What does an antibody have to offer this surface? The target is NGG1p interacting factor NIF3 from Pseudomonadota, shown here as what may be one domain of the protein. Every structure here, and every statement about binding, comes from a model's prediction; nobody has tested any of it at the bench.

The target's sequence: MGKNETSRYQVVCYVPESHTESVKQAMFAAGAGQFNGYSHCCWQTRGTAQFMPDESANPYIGHQHERSQLTEIKLEIYCDRHCLAEVVQAMKISHPYEVPAFGVFAMVEVD

The binder is an antibody Fv with two chains, VH and VL, and we begin with this pair: VH: QVQLVQSGAEVKETGESLNISCKVSGNSNKYYPISWVRQMPGNGLEWMGRIFLFDSVTNYRPSFQGHVTISADKSTSTAYLQWRSLKASDTAMYYCARYGWYYDSDTGTPQLGAIWGQGTMVTVSS VL: EIVMTQSPLTLPVTPGAPASISCRSSQSDPLELLLNPPDWYLQKPGQSPQLLIYLGSKRASGVPDRFSGSGSGTDFTLKISRVEAEDVGVYYCMQNSSRLDFGQGTRLEIK

Backbone model:
Amino acid sequence: MGKNETSRYQVVCYVPESHTESVKQAMFAAGAGQFNGYSHCCWQTRGTAQFMPDESANPYIGHQHERSQLTEIKLEIYCDRHCLAEVVQAMKISHPYEVPAFGVFAMVEVD
Amino acid sequence: QVQLVQSGAEVKETGESLNISCKVSGNSNKYYPISWVRQMPGNGLEWMGRIFLFDSVTNYRPSFQGHVTISADKSTSTAYLQWRSLKASDTAMYYCARYGWYYDSDTGTPQLGAIWGQGTMVTVSS
Amino acid sequence: EIVMTQSPLTLPVTPGAPASISCRSSQSDPLELLLNPPDWYLQKPGQSPQLLIYLGSKRASGVPDRFSGSGSGTDFTLKISRVEAEDVGVYYCMQNSSRLDFGQGTRLEIK
């Protein structure tokens, strides 16, 4: 008794503005953003990211145990299952942070 | 097609400075960073660090930070690996590599992997 | 930092015999293991490394079909169905993240 396999995903990541275009293009080249005859499909939102690095963090920005805030772009890009690994790797490799913030969300098909 | 061409072999003495280069050419994805990889004689491959050519953002393996400098010249699409004062233990083959997606010229299909420079042998005598 | 542990470190093989090289990742995140299985590279004597397998199981262009990659959890394997003289060299697994984390290498030798 198996469950249906998820065929589509939304990849969400948070990118400094300076690298937003390069990360998007890397993800598109890996197969993201294809939808119904359109390519390079993406939703992005300018926002404020915040975090507080601890002793184990090697922060790109900020200092351990201090709250940091910065402007980042939230990217939301559709991705089929067959290229999911490729897209996530393209995002990570092109991302300026050693440990980028991202999520992969399975999409439920609705008739 | 992306190609990485490195500067020639170097024979140096301890205490000397050195700057070796990796020129990136080709009409392909330029969004991926360039890595430097060391291979000491008879040993395996060690990632040293990486740099994004377009803005020089750099990440180092901690064991190499402070011992070498990775830099770039965006206008020439060239990455550099630099020593202020060479040690005999710096004797090694040094590769640059670009890890990411590229199109294989024979099949036209995308492929994920490292594209390697030819290597720069650095020999440091005392 | 991800540690990739290869075994064996030296692999003498009779020509025509099969060979198997193991690689274990220190990665503990199941999502990372699923989305980011390692590459395999061959470094022939006097040459730069060359890609054999990417994303754990995908054969690079021009690589003979006697090479195959597989994995489950943290354990990954490169297999050569029939070793040929041209296969001599050092094999590396590599975790493809913001860093290039190589295994120690496996030297394949003809005995």
């Amino acid at each position: 008794m198996g469950k249906n396999e998820t065929s589509r995903y939304q990849v969400v990541c948070y990118v400094p503005e300076s690298h937003t275009e390069s990360v998007k293009q890397a993800m598109f080249a890996a197969g993201a953003g294809q939808f119904n005859g359109y390519s390079h499909c993406c939703w992005q939102t300018r926002g404020t990211a915040q975090f507080m690095p601890d002793e184990s963090a090697n922060p790109y920005i900020g200092h351990q145990h201090e709250r940091s805030q910065l402007t980042e772009i939230k990217l939301e890009i559709y991705c089929d299952r067959h290229c999911l690994a490729e897209v996530v790797q393209a995002m990570k490799i092109s991302h300026p942070y050693e440990v980028p913030a991202f999520g992969v969300f399975a999409m439920v098909e609705v008739d | 097609q992306v190609q990485l061409v490195q500067s020639g072999a170097e024979v140096k003495e301890t205490g000397e400075s050195l700057n070796i280069s990796c020129k990136v050419s080709g009409n392909s994805n330029k969004y991926y960073p360039i890595s430097w990889v060391r291979q000491m004689p008879g040993n395996g491959l060690e990632w040293m660090g990486r740099i994004f050519l377009f803005d020089s953002v750099t990440n180092y393996r901690p064991s190499f930070q402070g011992h070498v400098t990775i830099s770039a010249d965006k206008s020439t699409s060239t990455a550099y690996l630099q020593w202020r004062s060479l040690k005999a233990s710096d004797t090694a083959m040094y590769y640059c590599a670009r890890y990411g997606w590229y199109y294989d010229s024979d099949t036209g299909t995308p492929q994920l992997g490292a594209i390697w420079g030819q290597g720069t042998m650095v020999t440091v005598s005392s | 930092e991800i540690v990739m542990t290869q075994s064996p470190l030296t692999l003498p093989v009779t020509p025509g015999a099969p060979a198997s090289i193991s690689c274990r990742s220190s990665q503990s995140d199941p999502l990372e293991l699923l989305l980011n299985p390692p590459d395999w590279y061959l470094q022939k004597p006097g040459q730069s490394p060359q890609l054999l397998i990417y994303l754990g199981s995908k054969r690079a262009s021009g690589v003979p079909d006697r090479f195959s990659g597989s994995g489950s959890g943290t354990d990954f394997t490169l297999k050569i169905s029939r070793v040929e003289a041209e296969d001599v060299g050092v094999y590396y697994c590599m975790q493809n993240s913001s860093r290039l984390d190589f295994g120690q290498g496996t030297r394949l030798e003809i005995k």

Residues are numbered straight along each chain, not by an antibody scheme.

How does the starting design sit? It lies across two helices of the target and the loops beside them. VH Tyr31 and Tyr32 rest on the helix carrying Ser22, Gln25 and Ala26, while Tyr32, Pro33 and Tyr99 reach Ile93 on the other. VH Phe52, Phe54 and Val57 gather around the target's His19, Phe52 also meeting Ser94 and Pro96. VH Trp101 covers Ala30 and Glu86. On the VL side, Leu35 and Leu55 lie along the second helix, Glu32 pairs with the target's Lys92, Lys58 pairs with Glu86, and Ser98 hydrogen-bonds to the backbone of Glu98. This is our reference, and each swap is judged against the reference of its moment.

Start in the third VL loop. Asn96 only grazes the target's Gln89. What if it becomes leucine, N96L? The new design outperforms the reference in silico, and takes its place. Leu96 now rests against both Gln89 and Ile93. Nearby, VL Leu55 gains Ala85 and Gln89, while Leu35 gives up Ala85. A likely reason is that a greasy side chain suits Ile93 better than a polar amide does.

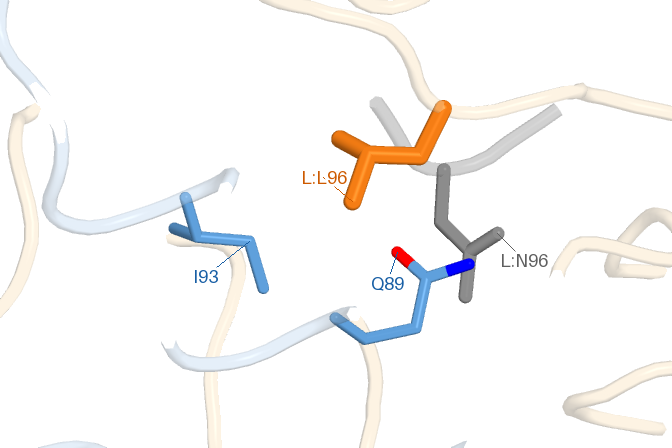
VL N96L beside the target's Gln89 and Ile93, with the old side chain in gray, the new one in orange and the target in blue. The close-ups each come from a single predicted structure, whose polar contacts are dashed; the text goes by what most predictions agree on, which may be fewer bonds.

Now the first VL loop, where Leu35 touches the target's Leu84 and Val88. Does it need to be so greasy, or will a smaller, partly polar residue do, as in L35T? Predicted binding is unchanged, so the reference stays. Thr35 keeps Leu84 but loses Val88, and VH Asn59 picks up a contact with the target's Glu98. Perhaps that gain offsets the loss; the contacts alone cannot settle it.

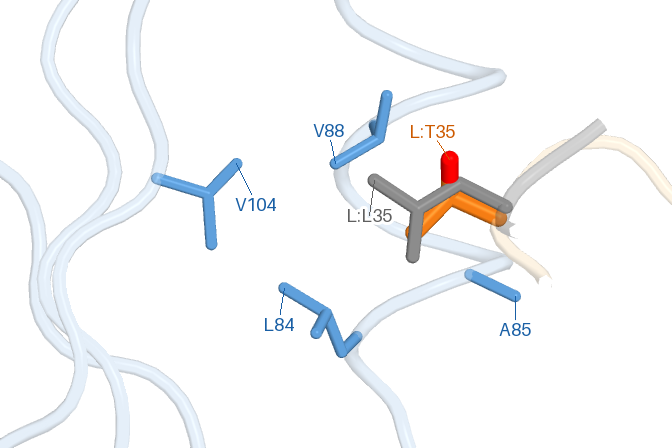
VL L35T near the target's Leu84, Ala85, Val88 and Val104.

Cross to the first VH loop. Tyr31 lies against the target's Gln25 and Ala26. Can a flexible polar chain replace the aromatic ring, Y31Q? By the score, the design is level with the reference, which is kept. Gln31 touches Ser22, Gln25 and Ala26, so the patch stays covered. With two polar residues and a small alanine beneath it, this spot plausibly has no strong need for a ring.

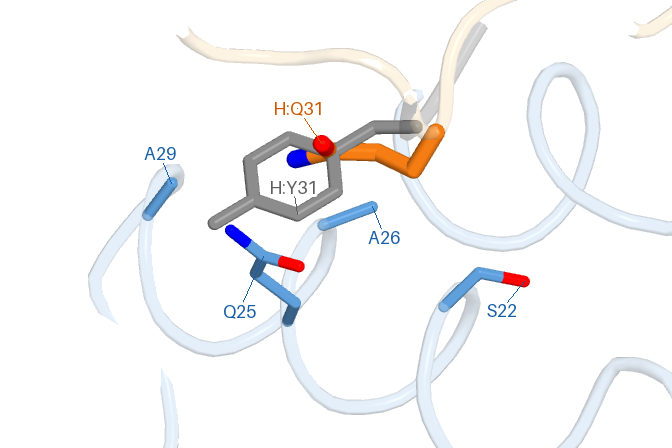
VH Y31Q over the target's Ser22, Gln25, Ala26 and Ala29.

What about charge? VL Arg99, in the third loop, forms a salt bridge with the target's Glu98. Suppose we reverse its sign with R99E. This design underperforms the reference in silico and is set aside. Glu99 makes no lasting contact with the target. The probable reason is simple: two negative charges repel, where opposite ones attracted.

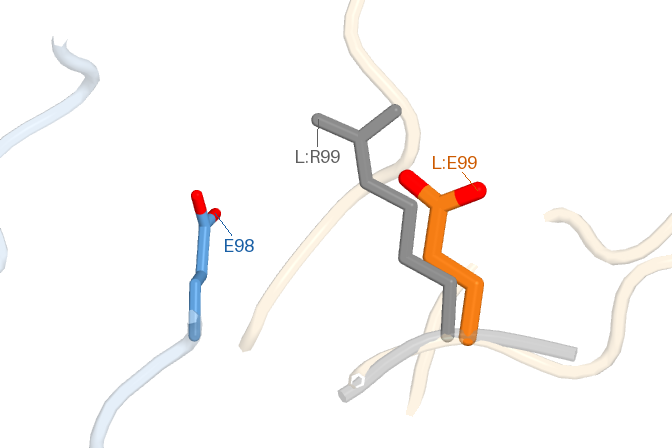
VL R99E facing the target's Glu98.

In the third VH loop, Trp101 covers the target's Ala30 and Glu86. Would a smaller aromatic serve, W101Y? The swap gives a design superior by the score, and it becomes the new reference. Tyr101 touches Ala29 and Ala30, and the contact with Glu86 is gone. The smaller ring may sit more easily among the alanines in this setting, though the contact list, with one gained and one lost, does not prove it.

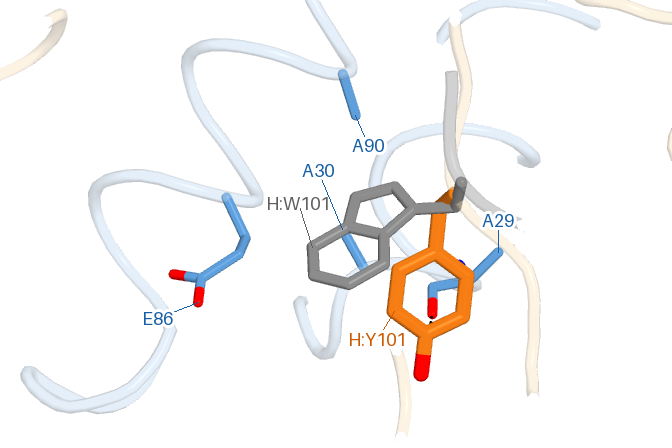
VH W101Y near the target's Ala29, Ala30, Glu86 and Ala90.

Stay in that loop, but move to Ser105, which has no lasting contact with the target. What does a negative charge do there, S105E? Predicted binding is unchanged and the reference stands. Glu105 finds no partner on the target either, which probably explains the quiet result: a side chain out of reach has little to say.

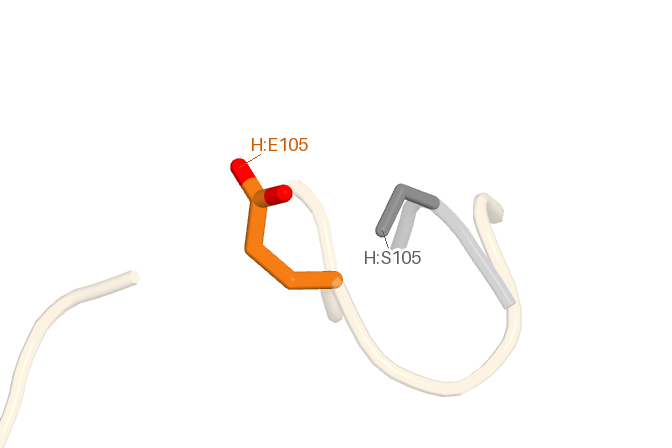
VH S105E, with no target residue close enough to be drawn.

Next, the second VH loop, where Phe52 lies against the target's His19, Ser94 and Pro96. Could a small polar amide hold that place, F52N? Predicted binding is sharply reduced, and the reference is retained. The model does not settle on a trustworthy placement for this variant, so there are no new contacts to read. What goes missing is a large aromatic surface between histidine and proline, and asparagine is probably too small and too polar to replace it.

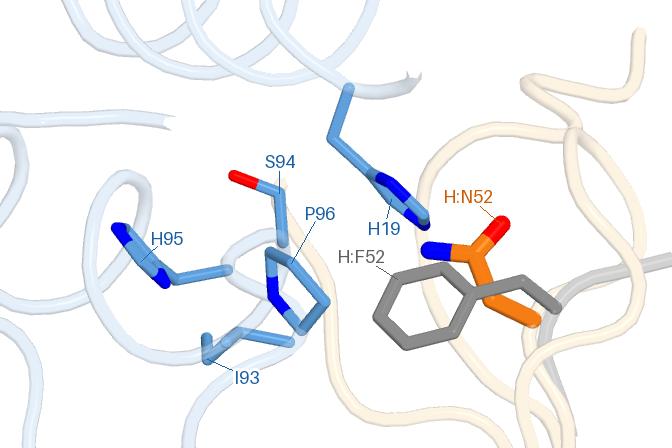
VH F52N, laid onto the reference's pose, with the target's His19, Ile93, Ser94, His95 and Pro96.

Back to VL, and to the salt bridge between Glu32 and the target's Lys92. Is the length of the acid important? Try E32D, which keeps the charge on a shorter chain. The score cannot separate this design from the reference, so nothing is carried forward. Asp32 still pairs with Lys92. Holding on to the negative charge seems to be enough here.

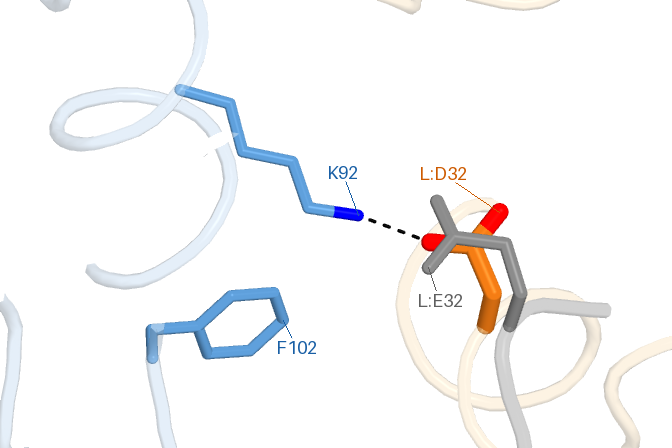
VL E32D with the target's Lys92 and Phe102.

A little earlier in the same loop sits Asp29, with no lasting contact on the target. If its charge is removed, D29N, does anything change? Predicted binding stays where it was, and so does the reference. Asn29 is equally out of contact, so the likeliest reading is that this position is simply too far away to matter much.

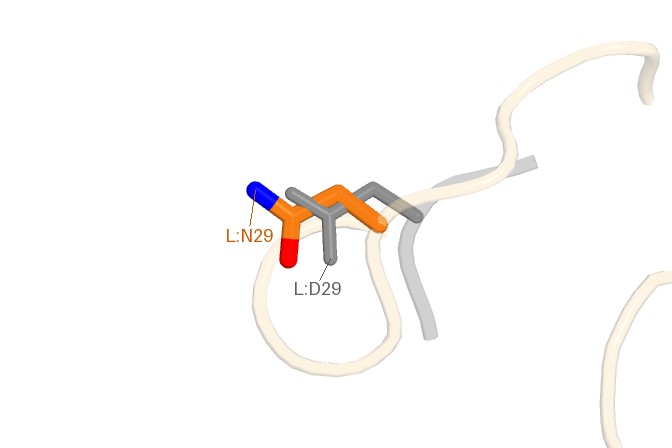
VL D29N, with no target residue near enough to be drawn.

Consider VH Pro33, which touches the target's Ile93. Greasy meets greasy, so would a bigger greasy residue do more, P33F? The design is far inferior by the score, and the reference remains. Again the model offers no placement to trust, and so no contacts to compare. Our best inference is size: phenylalanine is much bulkier than proline, and this close-packed spot may have no room for it.

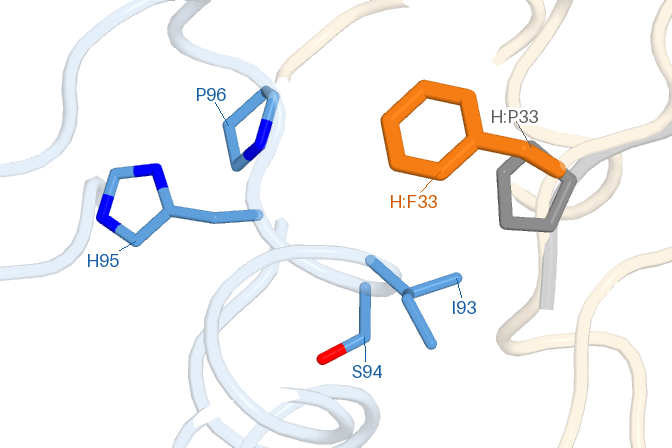
VH P33F, laid onto the reference's pose, with the target's Ile93, Ser94, His95 and Pro96.

And VL Asn36? It hydrogen-bonds to the target's Gln89 and rests against it. What if that short amide becomes a long, positively charged chain, N36K? This design falls far behind the reference in silico, and is dropped. Its pose is too uncertain to show what Lys36 would touch. Asparagine is a modest polar match for glutamine; lysine's extra length and charge probably disturb that fit.

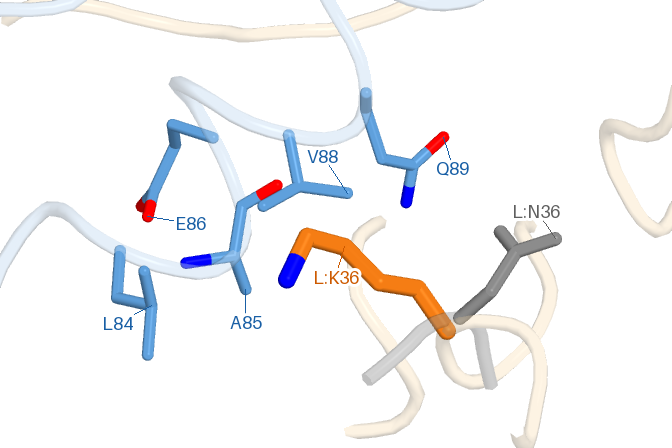
VL N36K, laid onto the reference's pose, with the target's Leu84, Ala85, Glu86, Val88 and Gln89.

Return to VH Tyr31, now touching the target's Ser22 and Gln25. Glutamine has been tried there; what of a small greasy residue, Y31V? Once more, predicted binding is unchanged and the reference holds. Val31 reaches Ser22, Gln25 and Ala26. The site appears tolerant, since quite different side chains can cover the same patch.

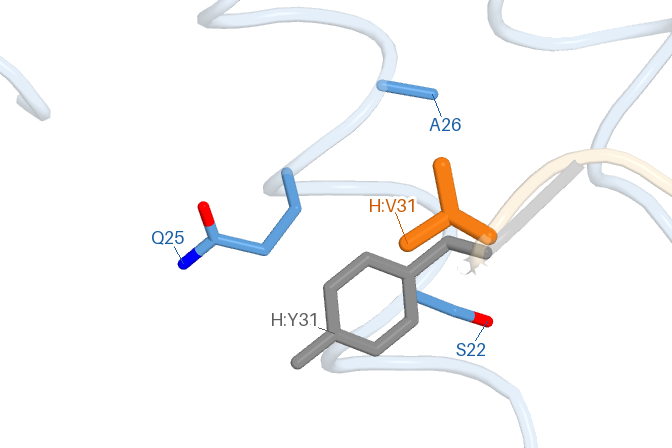
VH Y31V over the target's Ser22, Gln25 and Ala26.

VL Leu55, in the second loop, touches the target's Ala85, Glu86 and Gln89. Tyrosines are common in antibody loops, so how does L55Y fare? Predicted binding is greatly reduced, and leucine stays in the reference. The model gives no dependable pose, so the new contacts are unknown. Tyrosine is larger and carries a hydroxyl, and it may not fit where the compact leucine did.

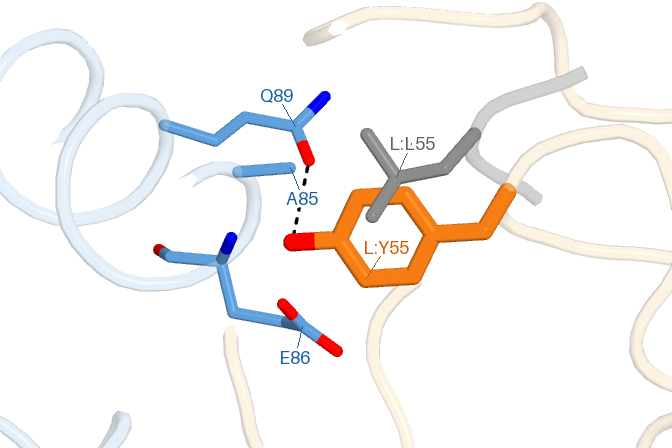
VL L55Y near the target's Ala85, Glu86 and Gln89.

Now take VH Tyr99, which touches the target's Ile93. Is the big ring earning its space, or could a small greasy residue replace it, Y99V? The new design outperforms the reference by a wide margin in silico, and becomes the reference. Yet Val99 itself makes only a slight contact with Ile93. The gains are next door: VH Tyr101 now hydrogen-bonds to Gln89 and also rests against Gln89 and Ala90. Perhaps the smaller valine leaves Tyr101 freer to settle there.

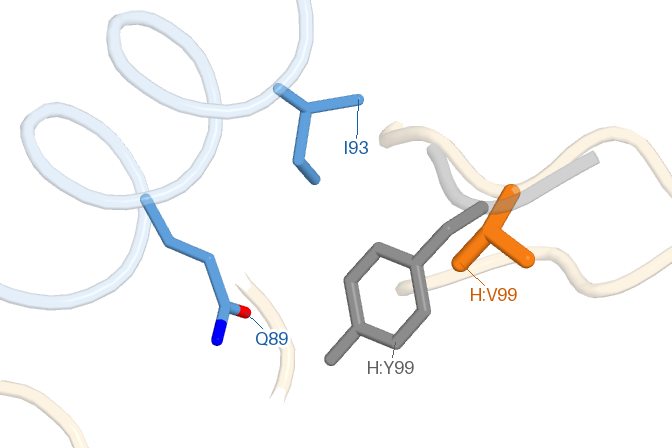
VH Y99V near the target's Gln89 and Ile93.

With Tyr101 touching the target's Ala30, Glu86, Gln89 and Ala90, and hydrogen-bonded to Gln89, is it worth asking about tryptophan again, Y101W? Predicted binding is unchanged, and tyrosine stays. Trp101 keeps the hydrogen bond and the contacts with Ala30, Glu86 and Ala90, while VH Tyr32 adds Ser94. So tyrosine's earlier advantage seems to depend on its surroundings: beside Val99, either aromatic appears to do the job.

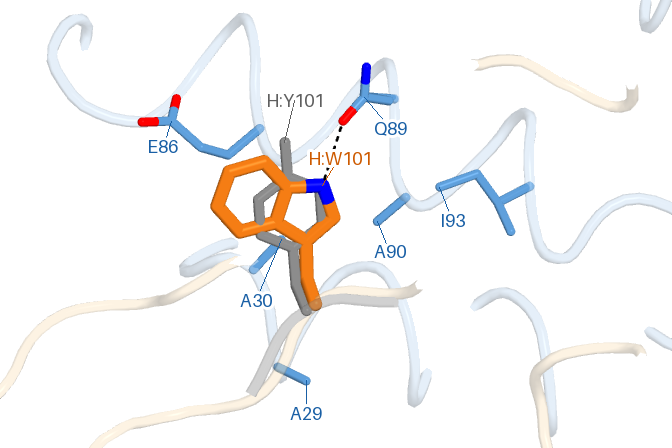
VH Y101W with the target's Ala29, Ala30, Glu86, Gln89, Ala90 and Ile93.

Does the changed setting also rescue tyrosine at VL 55? Leu55 here touches the target's Ala85 and Glu86, and we repeat L55Y. The design is inferior by the score, and the reference is unmoved. This time there is a pose to read: Tyr55 keeps Ala85 but loses Glu86. That fits the earlier suspicion that the bulkier, more polar ring suits this spot less well than leucine.

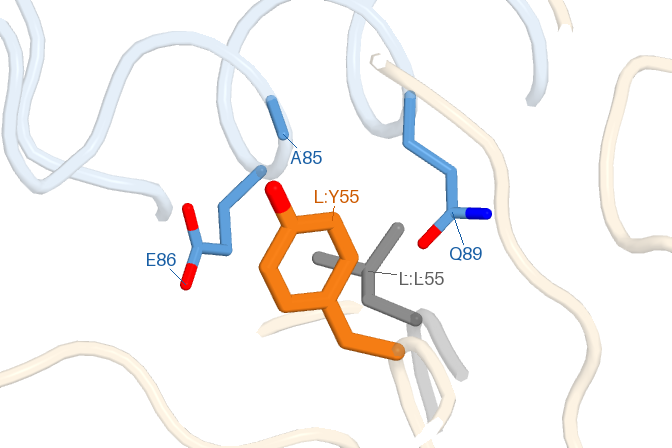
VL L55Y, in the setting with VH Val99, near the target's Ala85, Glu86 and Gln89.

And VH Tyr31, over the target's Ser22, Gln25 and Ala26: will it accept a long positive charge, Y31R? Predicted binding does not shift, and the reference is kept. Arg31 touches the same three residues, and VH Tyr32 gains Ser94. Covering the patch again seems to matter more than how it is covered.

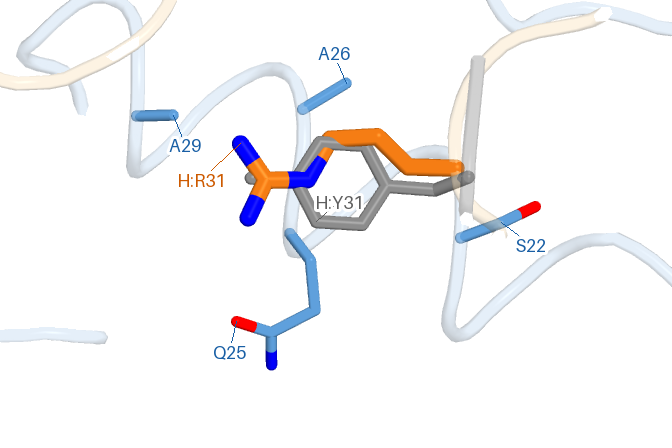
VH Y31R over the target's Ser22, Gln25, Ala26 and Ala29.

Where does this leave us? The best design carries VL N96L, VH W101Y and VH Y99V, and is far superior to the starting design by the score. Its sequences: VH: QVQLVQSGAEVKETGESLNISCKVSGNSNKYYPISWVRQMPGNGLEWMGRIFLFDSVTNYRPSFQGHVTISADKSTSTAYLQWRSLKASDTAMYYCARVGYYYDSDTGTPQLGAIWGQGTMVTVSS VL: EIVMTQSPLTLPVTPGAPASISCRSSQSDPLELLLNPPDWYLQKPGQSPQLLIYLGSKRASGVPDRFSGSGSGTDFTLKISRVEAEDVGVYYCMQLSSRLDFGQGTRLEIK

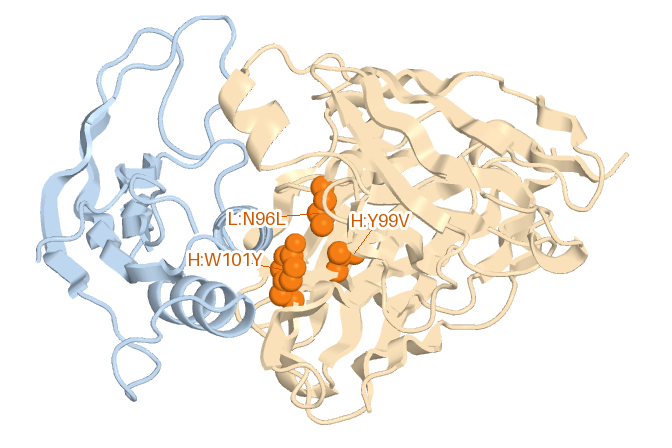
The whole complex, with the target in pale blue, the binder in pale orange and the side chains that differ from the start as orange spheres.

So what does this target want from a binder? The predictions favor an aromatic at VH 52, against His19, Ser94 and Pro96, and a compact proline at VH 33, beside Ile93. At VH 101 they favor an aromatic over Ala30, Glu86 and Ala90, with a hydrogen bond to Gln89; only tyrosine and tryptophan have been tried. A small residue at VH 99 seems to help its neighbor.

On VL, they favor leucine at 96, for Gln89 and Ile93, and at 55, for Ala85 and Glu86. They favor a short amide at 36 for Gln89, an acid at 32 for Lys92, and a positive charge rather than a negative one at 99, facing Glu98. VH 31 and VL 35 look tolerant of what has been tried, and VH 105 and VL 29 look out of reach. What to avoid is extra bulk at VH 33 or VL 55, a long charged chain at VL 36, a small polar residue at VH 52, and a negative charge set against Glu98. Whether any of these designs truly binds remains a question for experiment.